The starting design is a 112-residue nanobody (VHH) that has no settled place on its target, a four-helix bundle protein from the bacterial candidate phyla: the model cannot say with confidence how the two sit together. Every structure and binding outcome here is computed, and nothing has been measured.

Target sequence: MLIKDFTDILAWQKAQSLAVSVITMLGKNDDITLKYEIIKAALSVPSAIAAGFERRSQGEFKEFLYLAKAKASEVRTLLLVAKDIQEIDQSTCDDLMSQVEDVSKLTYGFIKTFIDKDKKKKTTEAVA

Starting nanobody: EVQLVESGGGLVQAGGSLRLSCVASGITLKDNILAWYRQPPGNERDWVATIFKKDTEYADSVKGRFTVSRDNAKNTLYLQMNSLEPEDTATYYCWDSDDDIWGQGTLVTVSS

Co-folded model of the target and the binder:
Amino acid sequence: MLIKDFTDILAWQKAQSLAVSVITMLGKNDDITLKYEIIKAALSVPSAIAAGFERRSQGEFKEFLYLAKAKASEVRTLLLVAKDIQEIDQSTCDDLMSQVEDVSKLTYGFIKTFIDKDKKKKTTEAVA
Amino acid sequence: EVQLVESGGGLVQAGGSLRLSCVASGITLKDNILAWYRQPPGNERDWVATIFKKDTEYADSVKGRFTVSRDNAKNTLYLQMNSLEPEDTATYYCWDSDDDIWGQGTLVTVSS
Repeated sequence: MLIKDFTDILAWQKAQSLAVSVITMLGKNDDITLKYEIIKAALSVPSAIAAGFERRSQGEFKEFLYLAKAKASEVRTLLLVAKDIQEIDQSTCDDLMSQVEDVSKLTYGFIKTFIDKDKKKKTTEAVA
Repeated sequence: EVQLVESGGGLVQAGGSLRLSCVASGITLKDNILAWYRQPPGNERDWVATIFKKDTEYADSVKGRFTVSRDNAKNTLYLQMNSLEPEDTATYYCWDSDDDIWGQGTLVTVSS
């Protein structure tokens, strides 16, 4: 798999869109107690994917992708708190939660595209 | 039982086209992340394409030539392969994310 830039990764693109949606939908509302915590967590998702892309191995990249999934779960948690204290409405929460779920699924799917090529290359070369 | 079955492989001349199918049984493909991989003879399995809802993603080596799609009513994943090259010769596998399962593969041979 040849990826020239992390901006080509679908999981990253959707994580970036989630962060933009969070800032756009919540950023001007001063009545949201957890506004900056939600924004920080949302920005952490695409940031973790980008940081993982810069690692030296697919194993390290996978670790950062799992971190990105964890940060997506943090966004989900914070959104549910904000809804439960009635600072965001159900429609806003549902929209952002749907985006969080998409990002989590795509990040996991991207993890699964990795095969341990270092181990397979050594085995394949020995057999061939 | 959960099963993925690939079909549609065969021998084709360079520049030709094939359409691969992957039929699922025992699972519903609706919201799953689905992918095609290929394993050239004597080589490691490489990622080819992924589909999730309306979004698709392709390996650079196949962009513009291959199209992944699905038909949820038939519980089937497709790979349309155009402008085939000898380097596309491989066993093609489909993969489903929810059960992390693979099909048995279908062989594509592209002759010059």

Numbering is sequential along each chain and follows no antibody scheme. Each variant makes one substitution in the best design so far, the incumbent, and is compared with it.

The first variant, E57M in CDR2, is expected to reduce affinity. It trades a carboxylate for a flexible, nonpolar side chain. Neither it nor the starting design docks reliably, so there are no trustworthy contacts to explain the difference. The nanobody keeps E57.

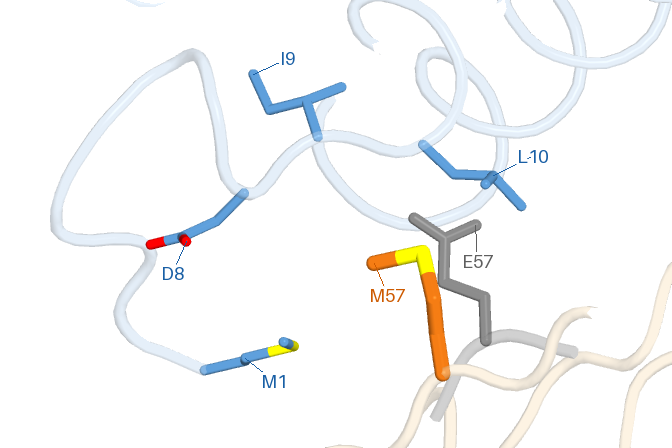
E57M is shown with the old side chain in gray, the new one in orange, and target residues M1, D8, I9 and L10 in blue. In every panel, a dashed line is a polar contact in that particular model; the text counts only contacts that most of the models share.

With D55Y, also in CDR2, predicted binding is weaker. A small acid becomes a large aromatic residue, and the placement of the nanobody remains uncertain. We cannot tell whether the lost charge or the added bulk is responsible, and the starting design stays the incumbent.

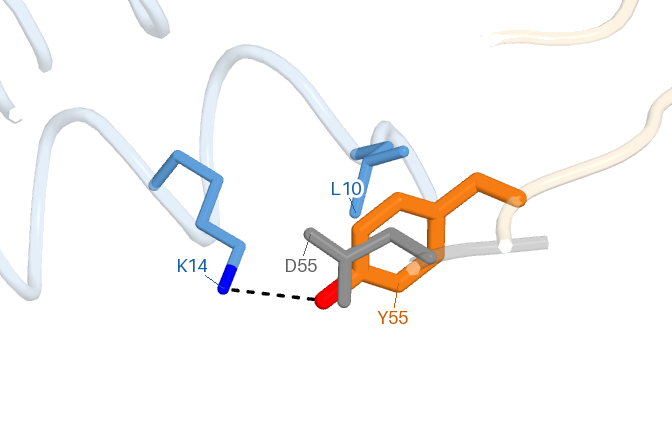
D55Y is shown with target residues L10 and K14.

F52Y, in the same loop, is expected to enhance affinity. The nanobody now takes up a well-defined pose, in which Y52 lies against target residues D102, K105 and L106 and hydrogen-bonds to D102. These residues are neighbours on one face of a helix, where the leucine and the aliphatic stem of the lysine offer a nonpolar surface beside the acid. It is tempting to credit the new hydroxyl, but without a reliable pose for phenylalanine we cannot compare the two sets of contacts. F52Y is carried forward.

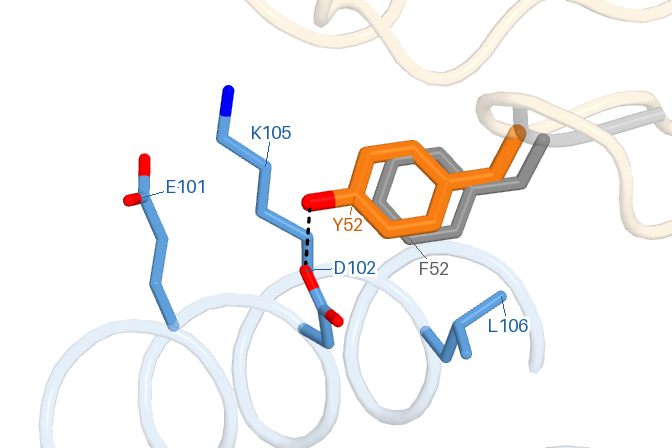
F52Y is shown with target residues E101, D102, K105 and L106.

Next door, K53R leaves predicted binding about the same. The nanobody's lysine forms a salt bridge with target D102, and arginine does likewise. Either positive group seems able to serve this acid, with no evident advantage for the larger guanidinium, so K53 stays.

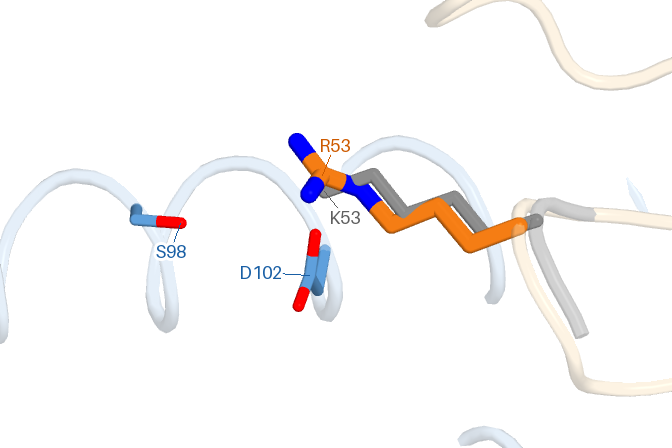
K53R is shown with target residues S98 and D102.

Predicted binding is far weaker with D55N. In the incumbent, D55 rests against target L10 and forms a salt bridge with target K14; with asparagine, the whole complex loses its defined pose. The two side chains are nearly the same size and shape, which points to the negative charge as the important feature. The pairing with K14 probably helps hold CDR2 in place, and the aspartate is retained.

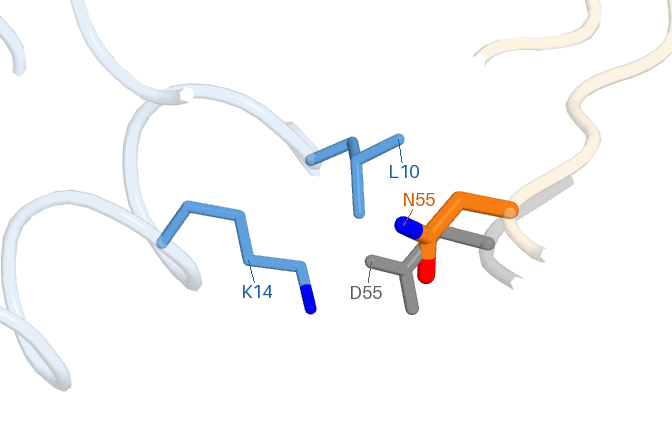
D55N is shown with target residues L10 and K14.

In CDR3, S97Q gives stronger predicted binding. Serine sits against target Y108, whereas glutamine hydrogen-bonds to the backbone of target K105. The pose shifts, and the nanobody gives up both the hydrogen bond from its D31 backbone to target K105 and the packing of its D60 against target L2. The longer side chain plausibly pays for these losses by bringing an amide within reach of the helix backbone. This variant becomes the incumbent, carrying Y52 and Q97.

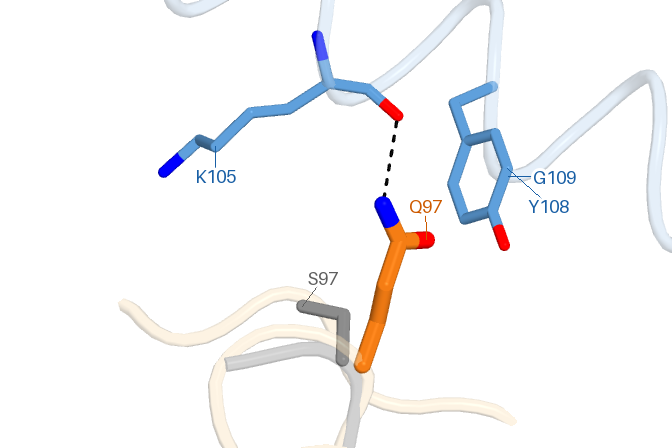
S97Q is shown with target residues K105, Y108 and G109, with the old binder laid onto the new pose.

At the same position, Q97T is expected to reduce affinity. The glutamine's bond to the target K105 backbone goes, and threonine instead lies against target G109 and makes a backbone hydrogen bond to target K112. The nanobody moves again: its D31 backbone regains the bond to K105 and its D100 forms a salt bridge with target K119, while framework W47 leaves target T113. Evidently new contacts do not guarantee a better interface. Threonine, like serine, may be too short to do what glutamine does, though the rearrangement makes a single cause hard to isolate. Q97 is kept.

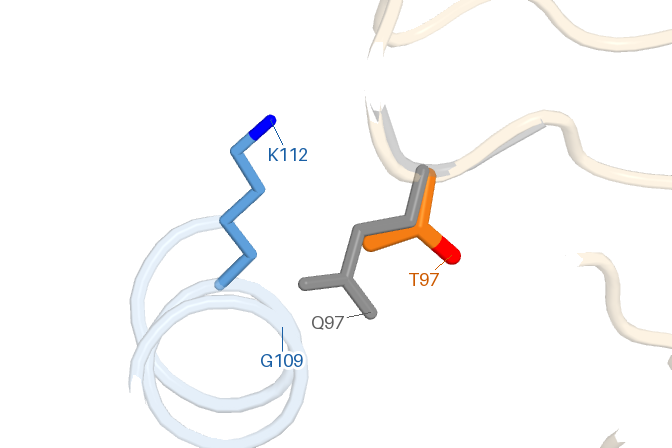
Q97T is shown with target residues G109 and K112, with the old binder superposed on the new pose.

D55E, back in CDR2, weakens predicted binding. Glutamate preserves the aspartate's contact with target L10 and its salt bridge to target K14, and adds some packing against that lysine. The pose shifts, bringing framework E44 against target K120 and framework D60 against target L2. These contacts do not explain the result. One possibility is that the extra methylene can keep the salt bridge only by displacing the nanobody into a less favorable position. The incumbent keeps D55.

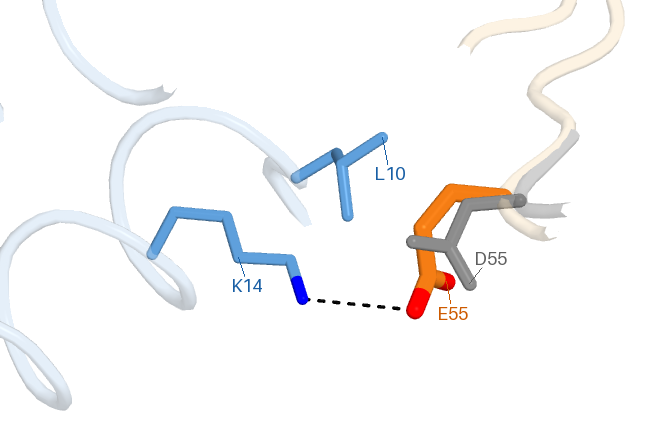
D55E is shown with target residues L10 and K14, with the old binder laid onto the new pose.

The CDR1 substitution I33L is expected to enhance affinity. Both isomers pack against target K105 and L106, so the local partners are unchanged, but elsewhere framework D60 gains a hydrogen bond to the backbone of target L2. Moving the branch one carbon away from the main chain may let the same hydrophobic volume fit this patch more comfortably. L33 joins Y52 and Q97 in the incumbent.

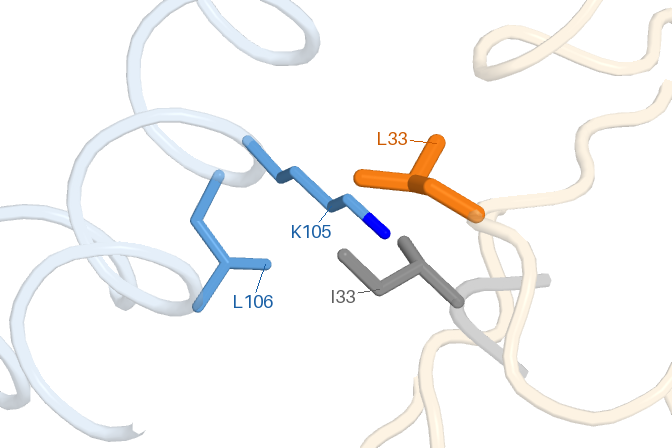
I33L is shown with target residues K105 and L106.

With D98S in CDR3, predicted binding is weaker. The aspartate lies along target K105 and forms a salt bridge with it, while serine only grazes that lysine. The nanobody's Q97 also loses a hydrogen bond that it makes in the incumbent to the backbone of target G109, although L33 picks up contact with that glycine. The acid probably both complements the lysine's charge and steadies the neighbouring part of the loop. D98 stays.

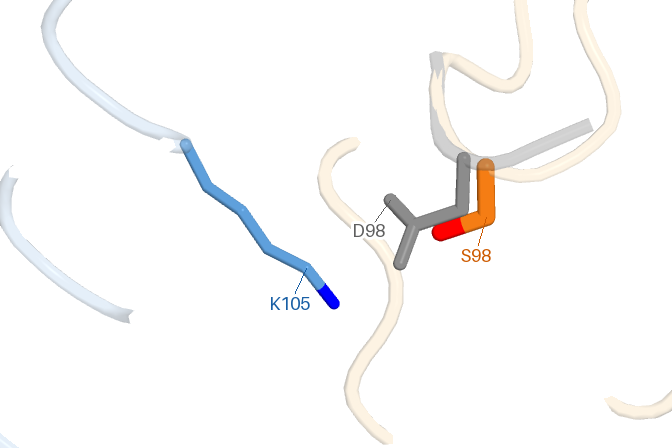
D98S is shown with target residue K105.

Q97T comes up again, now alongside L33, and is once more expected to reduce affinity. In this incumbent, glutamine hydrogen-bonds to the target backbone at K105 and G109 and leans on target Y108. Threonine makes no consistent contact at all, and a new contact between the nanobody's L33 and G109 does not compensate. The same outcome in two backgrounds strengthens the inference that this position needs reach and a polar tip. Glycine leaves the helix backbone unusually exposed, which should suit a glutamine amide. The incumbent is unchanged.

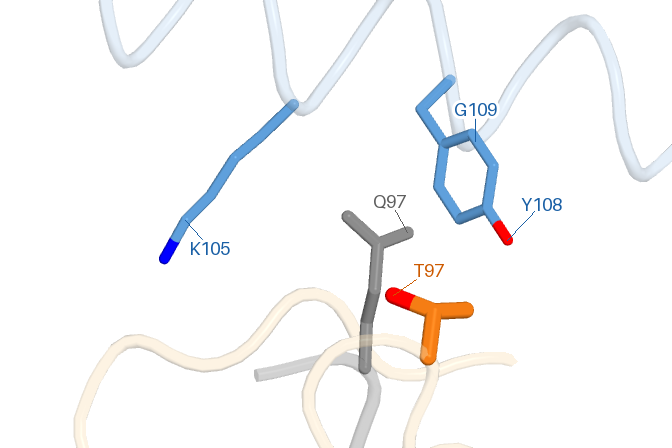
Q97T is shown with target residues K105, Y108 and G109.

Y52L in CDR2 makes predicted binding stronger. Leucine gives up the tyrosine's hydrogen bond to target D102 but still packs against D102, K105 and L106. Around it, the nanobody's D31 backbone bonds to target K105, and its K53 gains a hydrogen bond to target S98 and packing against D102. Neither the hydroxyl nor the aromatic ring is therefore required. A more compact hydrophobic side chain appears to cover the same patch while letting its neighbours engage the helix. The incumbent now carries L33, L52 and Q97.

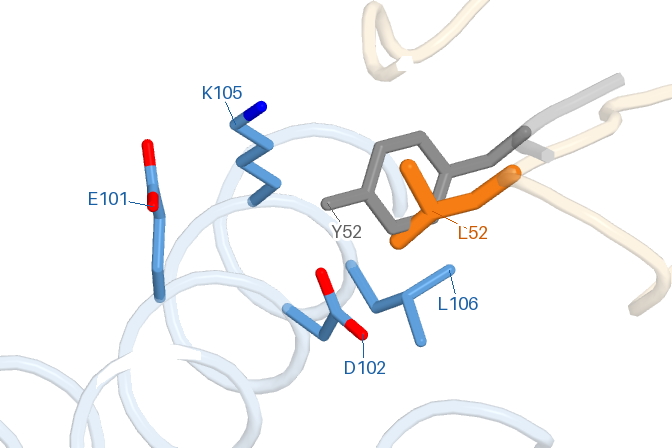
Y52L is shown with target residues E101, D102, K105 and L106.

L52W is expected to reduce affinity sharply. Tryptophan still touches target D102 and L106, but it trades the leucine's contact with K105 for one with target K14. The interactions that arrived with leucine disappear: the nanobody's D31 no longer bonds to K105, and its K53 loses the bond to S98 and the packing on D102. New contact between the nanobody's W95 and target Y108 does not make up for this. The indole is probably too bulky to let the surrounding loops seat properly, and leucine is retained.

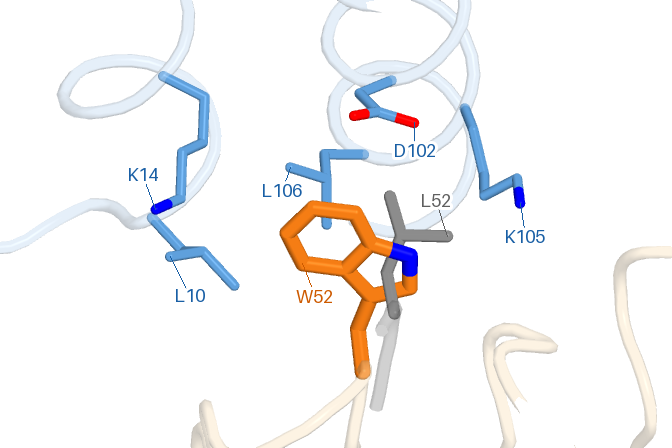
L52W is shown with target residues L10, K14, D102, K105 and L106.

In CDR1, D31E has no appreciable effect on predicted binding. Both residues hydrogen-bond to target K105 through their backbone, an interaction that should depend little on the length of the side chain. The incumbent keeps D31.

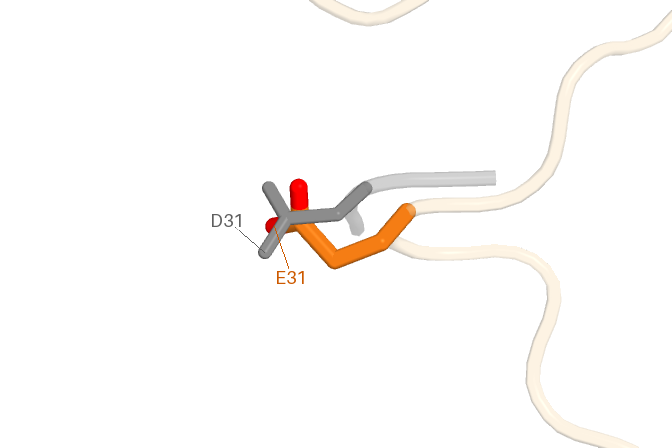
D31E is shown alone, with no target residue close enough to be drawn.

Predicted binding weakens with L33M. Methionine meets target K105 and L106 just as leucine does, but the nearby hydrogen bond from the nanobody's D31 backbone to K105 is lost. Isoleucine, leucine and methionine all find the same partners here, so the preference for leucine is likely a matter of shape. The longer, more flexible methionine may position CDR1 less well, and it is not carried forward.

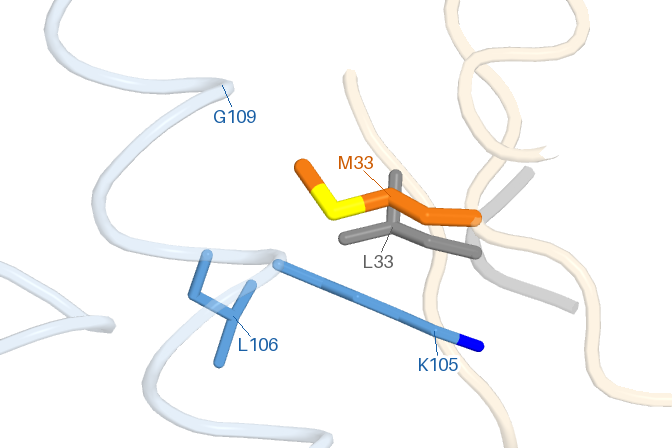
L33M is shown with target residues K105, L106 and G109.

L52A leaves predicted binding much weaker. Where leucine covers target D102, K105 and L106, alanine only brushes L106, and the nanobody's D31 backbone again loses its bond to K105. A methyl group presumably leaves this patch underfilled. Together with the aromatic residues tried here, this suggests a fairly narrow optimum in size, and L52 stays.

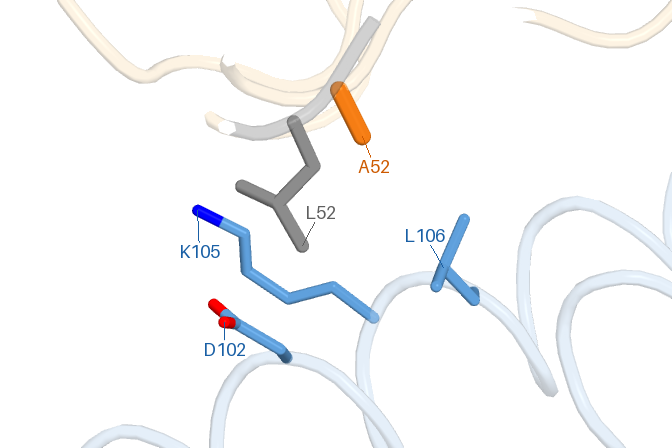
L52A is shown with target residues D102, K105 and L106.

The best design overall is the one produced by Y52L. It differs from the start by I33L, F52L (by way of tyrosine) and S97Q. Its predicted binding is far stronger than that of the starting nanobody, and its interface is modelled with confidence.

Final nanobody: EVQLVESGGGLVQAGGSLRLSCVASGITLKDNLLAWYRQPPGNERDWVATILKKDTEYADSVKGRFTVSRDNAKNTLYLQMNSLEPEDTATYYCWDQDDDIWGQGTLVTVSS

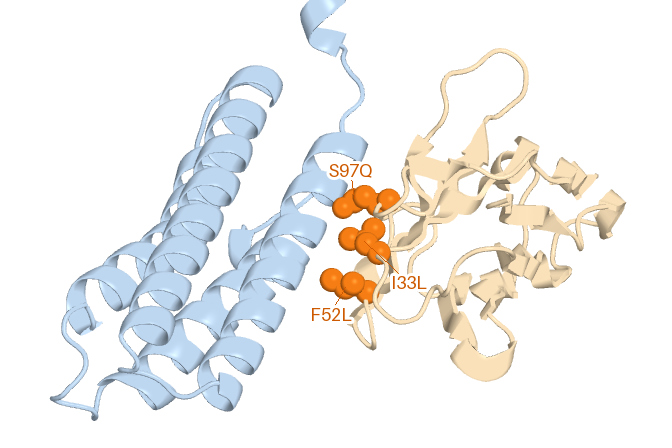
The whole final complex is shown with the target in pale blue, the binder in pale orange, and the side chains that differ from the start as orange spheres.

The predictions favor a binder that grips the target helix from S98 to T113, centred on K105 and L106. That pair is best covered by medium-sized hydrophobic side chains, with leucine the best of those tried at both binder positions 33 and 52. Binder position 97 favors glutamine, which can reach the target backbone at K105 and G109. Complementary charges surround this core: lysine or arginine at binder position 53 for target D102, aspartate at 98 for target K105, and aspartate at 55 for target K14. Binder position 31 contributes through its backbone and accepts either acid.

Further out, the nanobody's E57 engages target L10, D60 engages target L2, W47 lies against target M1 and T113, and W95 lies against target K112. Of these only E57 is varied, and only before there is a reliable pose, so their preferences are less clear.

The predictions argue most strongly against neutralizing binder position 55 and against overfilling or emptying position 52. They also disfavor lengthening the acid at 55, removing the acids at 57 and 98, shortening the side chain at 97, and using isoleucine or methionine at 33. In these models the target favors side chains closely matched in size and charge, and extra contacts at the edges do not make up for a poorer fit at the centre.